# Interface mutations in an antibody Fv designed against a bacterial acyltransferase

The target is acyl-ACP--UDP-N-acetylglucosamine O-acyltransferase from Bacillota, possibly a single domain of it.

Target sequence: MKEYEVVHEIFNQCSGNQMRDVFIEETEIADLEAYVTSRHQDKDFTFEREDLADGTVIYHVNTSGILQRYTFTEL

Starting Fv: VH: QVQLVQSGAEVKKPGASVKVSCKGSGYTYTNYFNHWVRQAPGQRLEWIGEILIKRGYPKYNQKFKGRVTLTVDISASTAYMELSSLRSEDTAVYYCARYVDSIDEEIWGQGTLVTVSS VL: DVVMTQSPLSLPVTPGEPASISCRSSQSAEIGGVDTFLNWYLQKPGQSPQLLIYGVSNRYSGVPDRFSGSGSGTDFTLKISRVEAEDVGVYYCMQSAFYHNTFGQGTKVEIK

In silico complex, binder last:
Amino acid sequence: MKEYEVVHEIFNQCSGNQMRDVFIEETEIADLEAYVTSRHQDKDFTFEREDLADGTVIYHVNTSGILQRYTFTEL
Amino acid sequence: QVQLVQSGAEVKKPGASVKVSCKGSGYTYTNYFNHWVRQAPGQRLEWIGEILIKRGYPKYNQKFKGRVTLTVDISASTAYMELSSLRSEDTAVYYCARYVDSIDEEIWGQGTLVTVSS
Amino acid sequence: DVVMTQSPLSLPVTPGEPASISCRSSQSAEIGGVDTFLNWYLQKPGQSPQLLIYGVSNRYSGVPDRFSGSGSGTDFTLKISRVEAEDVGVYYCMQSAFYHNTFGQGTKVEIK
């Protein structure tokens, strides 16, 4: 288990796609994908992982047409 | 009127720092992002980063990580961008932009010219 | 980083004629890709950029209907059905689908 800062963004429909609901927590996580998938049990759940050079991991999520993003930064 | 007003032009020597301010007025200052973008002479627009104003939470273009600091003073409706260890290639017009959810608009500041020269 | 490539870089036009600007991204994604988060901006001479089109095809408030956006995947187009003198300036596409927002090189539209 490693400790992460998790930034969870939920995109709202608005001009310029700028508005997001943002949730931030720090928690221990063993499996990043399981952290994401356990929070989305809907039929229309899809996701895609992006890894940055500095070790930051991003999950792009679609839940029934609602776009979301999880950003994991190791603490 | 809803607007963003940036601080005035700066002339700096290499190795110095610059801090640009971006003050908003005419709206409630909550729950939205302030972006910073620059434009060197004759070049494309380049995104520097964004800050979640409510939490003071920044996200940086990794090109600038370690040299740029984004901050906010919510009570003054003002966002700040500080760029350190200036180089001649940092000469540019620096813009701030915000999405203002109460009017569903993206607004831009007037730009701040930063000139870095010996 | 996702590279945005515009064509042409210079576009002289006659008022009243159509204009078309191409933007191509170096990559996209199936979820929240460039075909969701593609904007067009106009920077008129001596001014700050202004948003014209967001989400590929949505006209921003107050933007005339002679401006239209289209595209999908990695290929996007801004069209001006009849160019007016006030439309001169530099047009940029911008993607915010990936971690770093990136702009195209710009297309300078001018009256010939």

The site consists of strands and adjoining loops. The heavy chain meets target Gln18, Met19, Arg20 and Val22, while the light chain covers a largely hydrophobic surface around target Ile58, His60 and Leu67, together with the acidic Glu48 and Glu50.

Numbering is sequential along each chain. Binder residues are marked heavy or light, and unmarked residues belong to the target. All structures and effects on binding are computational predictions, not measurements. Each round mutates the best design so far, called the reference.

## Round 1

The binder carrying heavy Asp104 to Glu, light Phe37 to Leu and light Tyr99 to Arg is predicted to underperform the starting reference. No reliable pose emerges. The cost may lie in removing the aromatic rings, since light Phe37 rests on Phe11 and Leu67, and light Tyr99 on Leu52 and Ile58.

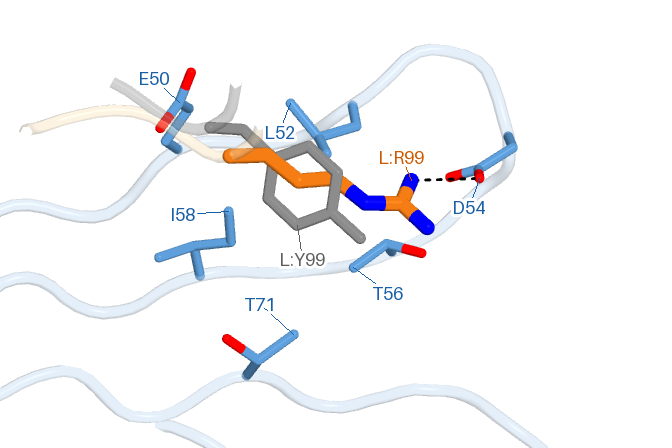
Light Tyr99 to Arg near Leu52 and Ile58, with the old side chain gray, the new one orange and target residues blue. Here and below, any dashes link polar atoms that lie close in one sampled model; the text follows the consensus of the predictions, so the two can differ.

## Round 2

With heavy His35 to Leu, light Gly32 to Ile and light Gly55 to His, the binder is expected to bind less tightly. Leucine cannot reproduce the hydrogen bond from heavy His35 to Gln18, but the variant cannot be placed confidently, so the cause remains open.

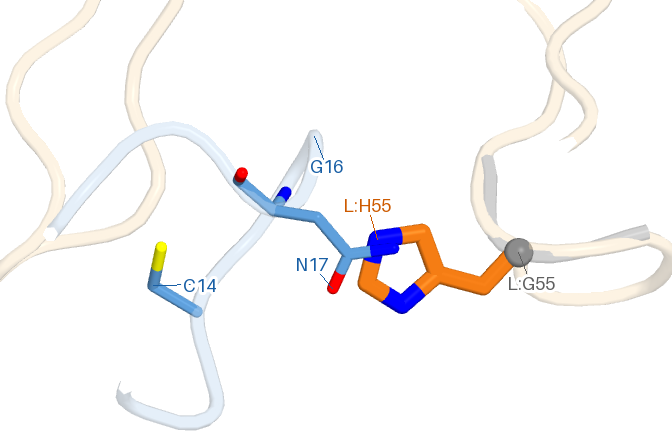
Light Gly55 to His near Gly16 and Asn17, overlaid on the earlier pose.

## Round 3

For light Glu30 to Ala, light Tyr60 to Arg and light Phe98 to Leu, the computed verdict is strongly detrimental. The original residues contact Glu48, Ser15 and Glu50, respectively. Without a dependable new pose, the large loss is unexplained.

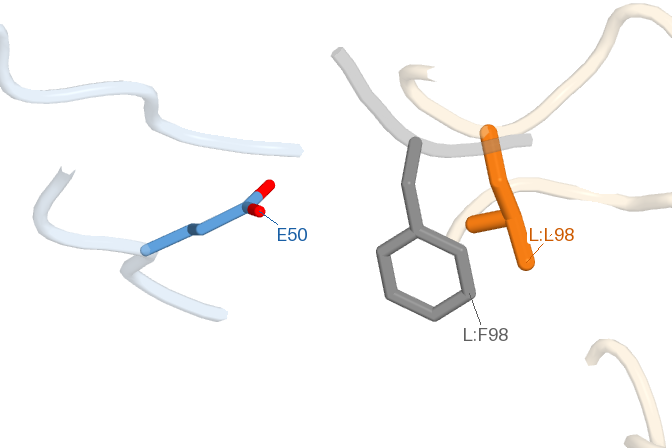
Light Phe98 to Leu beside Glu50.

## Round 4

Relative to the reference, heavy Ile53 to Pro, light Gly32 to Leu and light Phe98 to Tyr seem to leave predicted binding about unchanged. The leucine reaches Thr46, Phe47 and His60 through Asn62, whereas glycine only grazes Leu67. The tyrosine keeps the packing against Glu50. Losses elsewhere, including the backbone hydrogen bond from light Glu30 to Glu48, may offset the new contacts.

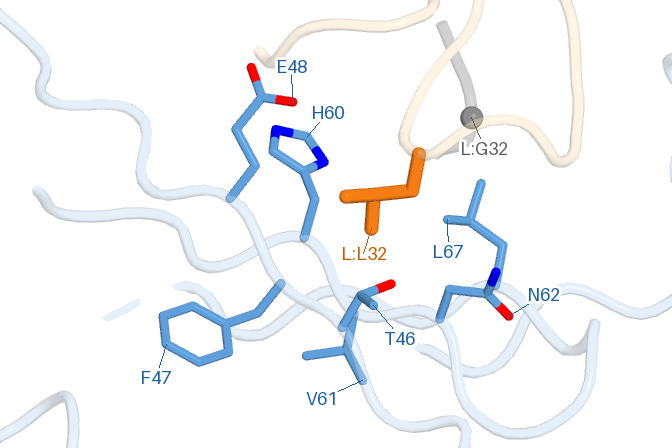
Light Gly32 to Leu near Phe47 and His60, with the old binder overlaid on the new pose.

## Round 5

The binder carrying heavy Pro58 to Ala, light Gly32 to Leu and light Phe98 to Arg is predicted to outperform the reference, and replaces it. The leucine again covers the Phe47 and His60 patch, adding a backbone hydrogen bond to Asn62. Light Arg98 trades packing on Glu50 for a salt bridge with Glu48, while heavy Ala58 makes no stable contact. Comparison with round 4 suggests that positive charge suits this acidic spot, although no mutation is isolated.

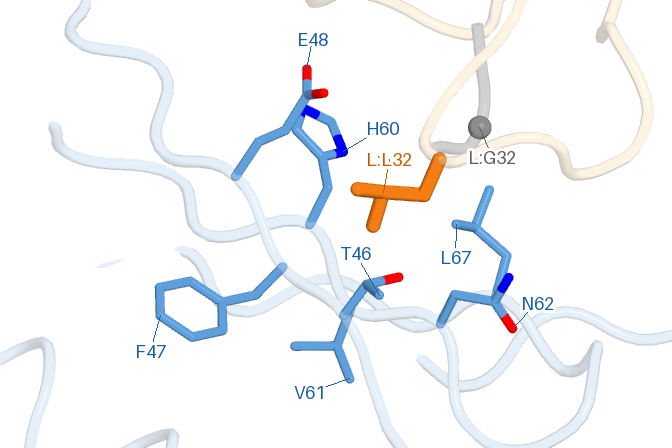
Light Gly32 to Leu near Phe47 and Asn62, with the old binder overlaid on the new pose.

## Round 6

With heavy Phe33 to Ser, heavy Glu50 to Trp and light Asn39 to Gln, weaker binding is expected. Heavy Phe33's packing on Arg20 and Val22 disappears, as does heavy Glu50's salt bridge with Arg20. Light Gln39 reaches Asn17, apparently too little to compensate.

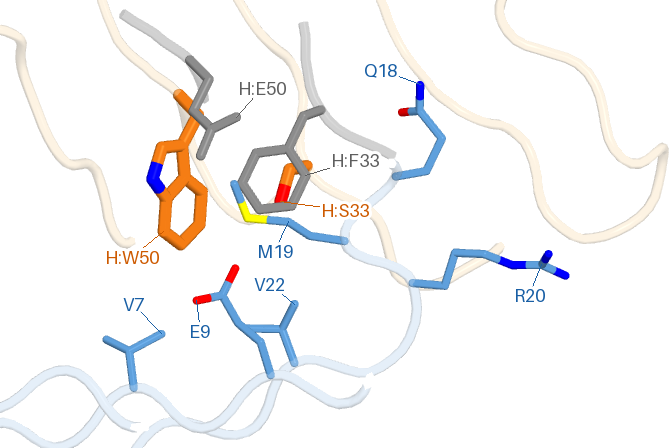
Heavy Phe33 to Ser and heavy Glu50 to Trp near Arg20 and Val22.

## Round 7

For heavy Arg55 to Lys and heavy Tyr99 to Glu, the computed verdict is beneficial, and both are carried forward. Heavy Glu99 retains contact with Met19 and adds a salt bridge to Arg20, while heavy Lys55 settles against Ile24, which the arginine only brushes. Further charge pairing with Arg20 plausibly helps, though either mutation could contribute.

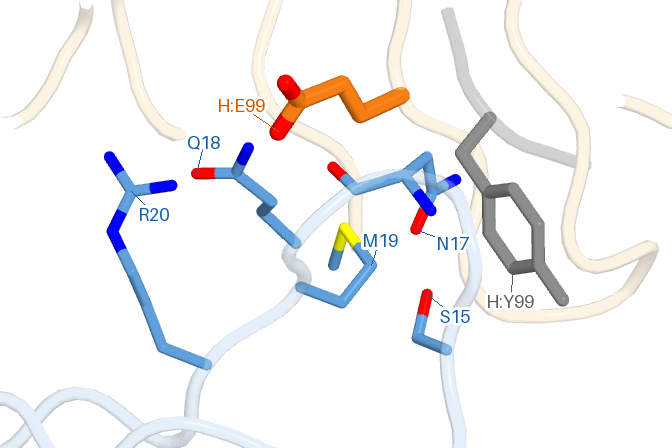
Heavy Tyr99 to Glu near Met19 and Arg20.

## Round 8

Relative to the reference, heavy Leu52 to Phe and heavy Ser102 to Ile seem to leave modelled complex formation unaffected, and neither is kept. Phenylalanine lies against Val22 as leucine does, and heavy position 102 has no steady contact in either form.

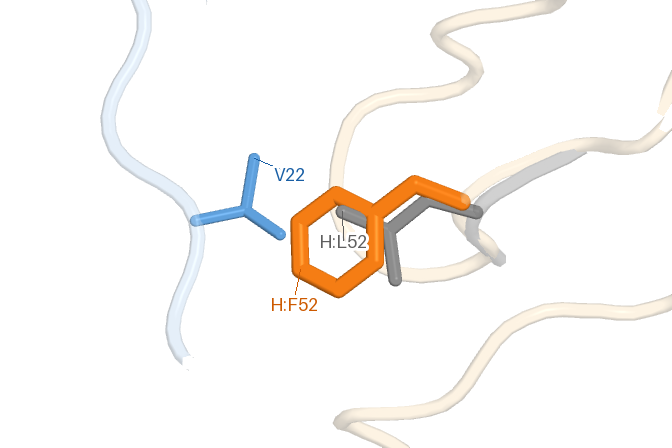
Heavy Leu52 to Phe beside Val22.

## Round 9

The binder carrying light Ile31 to Asn and light Tyr99 to Arg is predicted to fall far below the reference. Light Asn31 replaces packing on His60 with a hydrogen bond. Light Arg99 keeps Leu52 but loses Ile58 and a backbone hydrogen bond to Glu50. Both mutations bring polar groups to a hydrophobic surface, where shedding their water is probably costly.

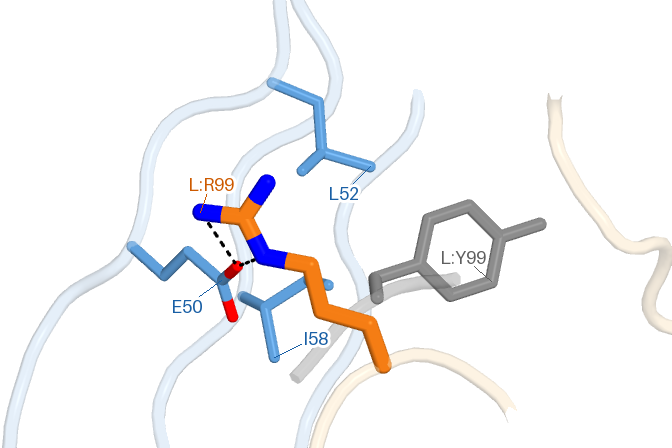
Light Tyr99 to Arg near Leu52 and Ile58.

## Round 10

With heavy Ile53 to Val, light Arg98 to Tyr and light Tyr99 to Ser, the binder is expected to bind less tightly. The Glu48 salt bridge gives way to packing on Glu50. The serine hydrogen-bonds to Glu50 but no longer reaches Ile58, probably a poor trade. Heavy position 53 remains without stable contact.

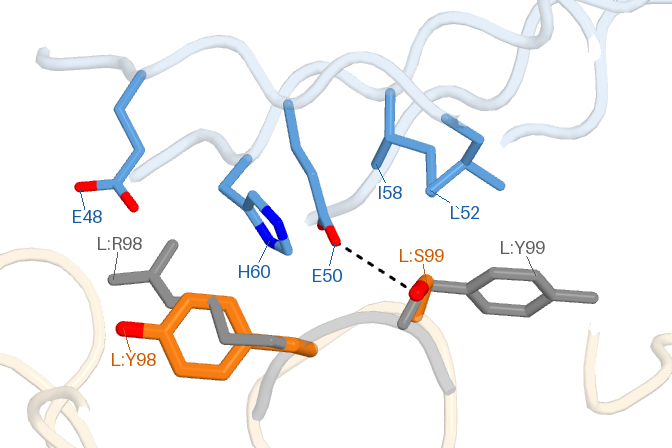
Light Tyr99 to Ser and light Arg98 to Tyr near Glu48, Glu50 and Ile58.

## Round 11

For heavy Val100 to Leu, light Leu32 to Phe and light Arg98 to Tyr, the computed verdict is detrimental. Heavy position 100 stays peripheral. Light Phe32 covers most of the leucine's patch but misses Glu48, and light Tyr98 cannot form the salt bridge, suggesting that releasing Glu48 matters.

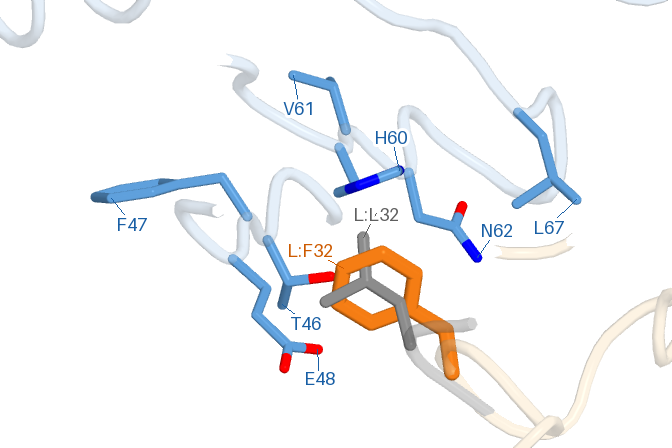
Light Leu32 to Phe near Phe47, Glu48 and His60.

## Round 12

Relative to the reference, heavy Glu50 to Trp, heavy Glu99 to Ser and light Ser96 to Tyr are predicted to strongly disfavor complex formation. Arg20 loses its salt bridges to the heavy glutamates, a likely source of the decline. Light position 96 also exchanges its hydrogen bond to Gln18 for packing.

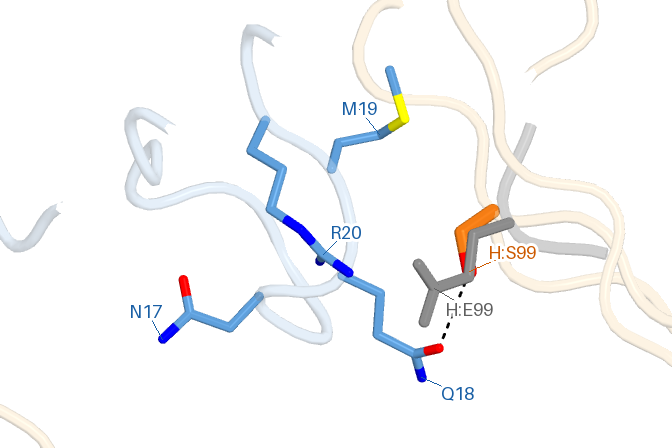
Heavy Glu99 to Ser near Met19 and Arg20.

## Round 13

The binder carrying heavy Asp101 to Leu, heavy Asp104 to Thr and light Ile31 to Thr is predicted to underperform by a wide margin. Heavy position 101 shifts from Met19 to Arg20, and heavy position 104 loses the reference's hydrogen bonds to Ser15 and Gly16. The smaller light Thr31 holds His60 but not Leu67. Any of these changes may contribute.

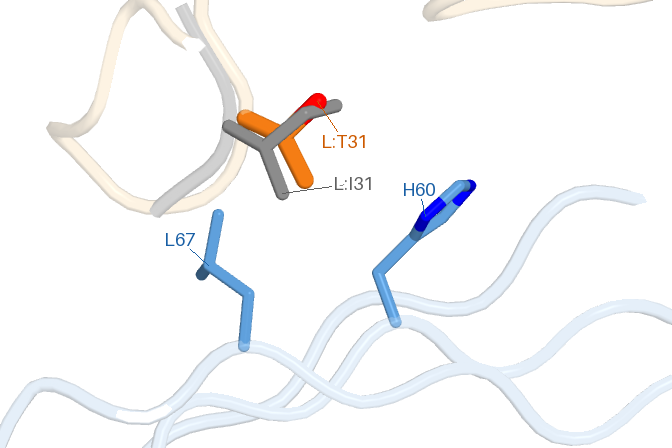
Light Ile31 to Thr near His60 and Leu67.

## Round 14

With heavy Tyr32 to Phe, heavy Glu99 to Arg and light Ser96 to Tyr, weaker binding is expected. The charge reversal removes a salt bridge to Arg20 and may add repulsion. Light position 96 moves its hydrogen bond from Gln18 to the Gly16 backbone, while heavy position 32 still only grazes Met19.

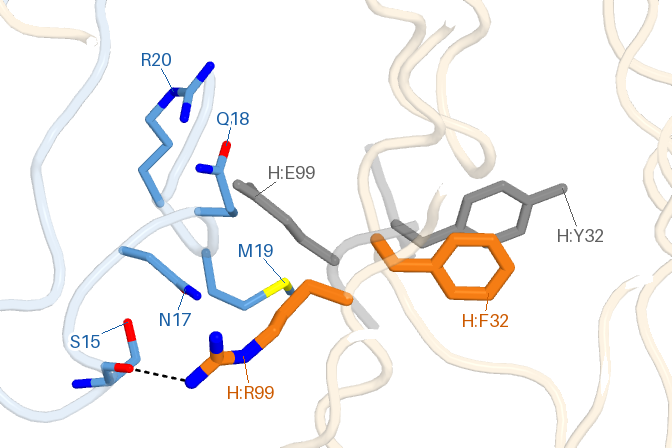
Heavy Glu99 to Arg and heavy Tyr32 to Phe near Gln18, Met19 and Arg20.

## Round 15

For heavy Asn31 to Met, heavy Asp101 to Asn and light Phe37 to Val, the computed verdict is unfavorable. Heavy Asn101 preserves packing on Met19, and heavy Met31 gives up only a marginal contact. The likelier cost is light Val37, which appears too short to reach Phe11 and Leu67 as the ring does.

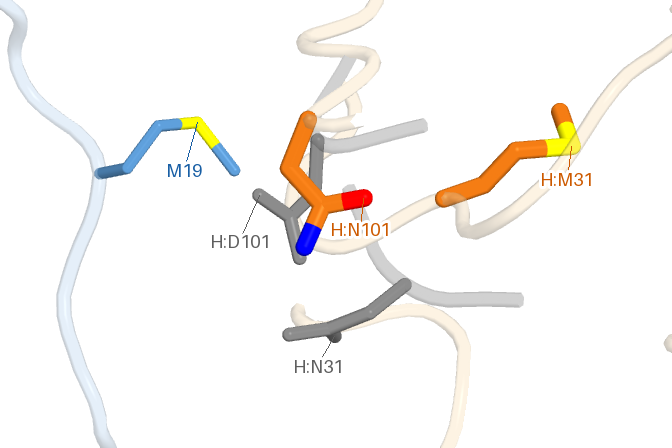
Heavy Asp101 to Asn and heavy Asn31 to Met near Met19.

## Round 16

Relative to the reference, heavy Leu52 to Phe, heavy Asp101 to Lys and light His100 to Pro are predicted to favor complex formation, and all are kept. Heavy Lys101 stays against Met19 and gains a salt bridge with Asp21. Heavy Phe52 adds Ile24 to its Val22 contact, and light Arg98 now also pairs with Glu50. Because the phenylalanine appears in the neutral round 8, the lysine is a plausible contributor, although light Pro100, which has no steady contact, could act through loop shape.

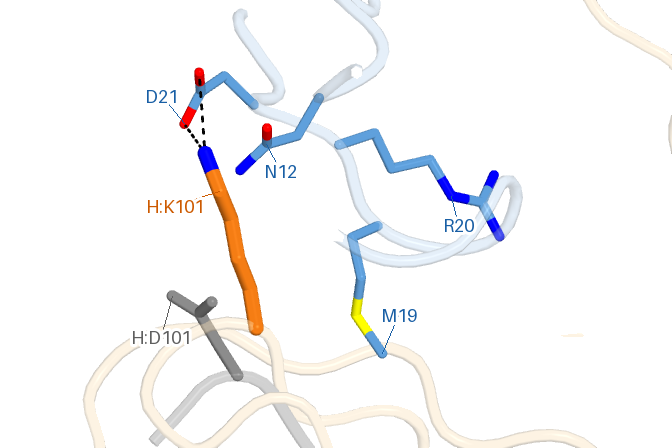
Heavy Asp101 to Lys near Met19 and Asp21.

## Round 17

The binder carrying heavy Lys101 to Tyr, light Ile31 to Leu and light Gly55 to Thr is predicted to underperform the reference. The tyrosine retains Met19 but forfeits the Asp21 salt bridge. Light Leu31 keeps the isoleucine's partners and light Thr55 merely brushes Gln18, so the lost charge is the most evident candidate.

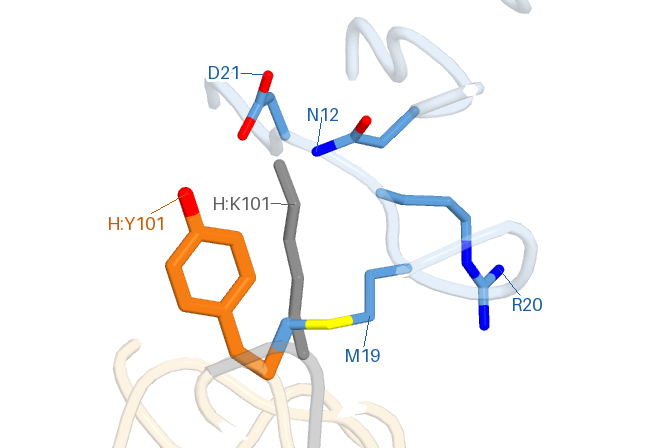
Heavy Lys101 to Tyr near Met19 and Asp21.

## Round 18

With heavy Glu50 to Trp, light Tyr54 to Val and light Gly55 to Leu, the binder is expected to bind less tightly. Tryptophan again abandons the Arg20 salt bridge. Light Tyr54's packing on Ser15 and Gly16 gives way to valine and leucine contacts with Asn17 and Gln18, which apparently do not compensate.

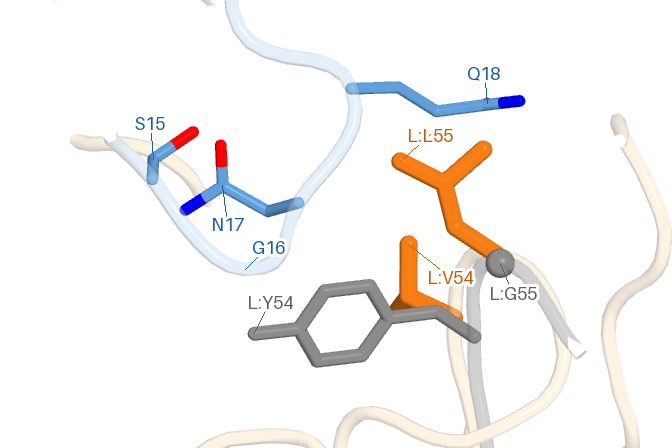
Light Tyr54 to Val and light Gly55 to Leu beside Ser15 through Gln18.

## The resulting design and the target's preferences

The best design comes from round 16. It combines the mutations of rounds 5, 7 and 16 and is predicted to bind far better than the start, with moderate confidence in the modelled interface.

Final Fv: VH: QVQLVQSGAEVKKPGASVKVSCKGSGYTYTNYFNHWVRQAPGQRLEWIGEIFIKKGYAKYNQKFKGRVTLTVDISASTAYMELSSLRSEDTAVYYCAREVKSIDEEIWGQGTLVTVSS VL: DVVMTQSPLSLPVTPGEPASISCRSSQSAEILGVDTFLNWYLQKPGQSPQLLIYGVSNRYSGVPDRFSGSGSGTDFTLKISRVEAEDVGVYYCMQSARYPNTFGQGTKVEIK

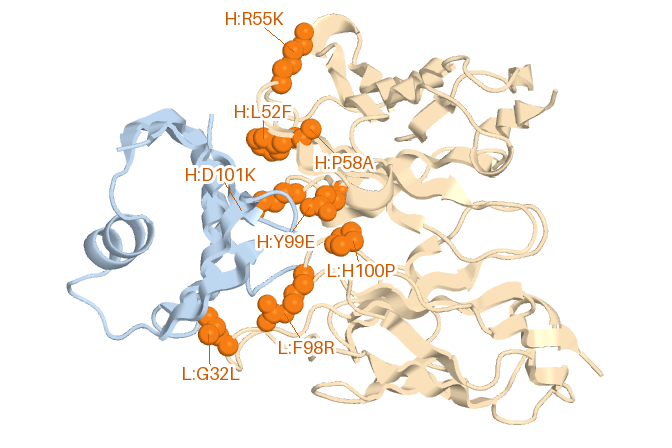
The final complex, with the target pale blue, the binder pale orange and side chains that differ from the start as orange spheres.

Because mutations come in groups, preferences at single positions are inferences. The predictions favor complementary charge: glutamates at heavy 50 and 99 for Arg20, lysine at heavy 101 for Asp21, and arginine at light 98 for Glu48 and Glu50. They also favor aliphatic packing by light Ile31 and light Leu32 around His60 and Leu67. Aromatic rings suit light 37 against Phe11, light 99 against Leu52 and Ile58, and heavy 33, 52 and 57 along Arg20, Val22 and Ile24.

The predictions disfavor variants that break these salt bridges, put polar residues at light 31, or remove the rings at light 37 and 99. Replacing light Gly55 or putting tyrosine at light 96 likewise occurs only in designs with weaker predicted binding.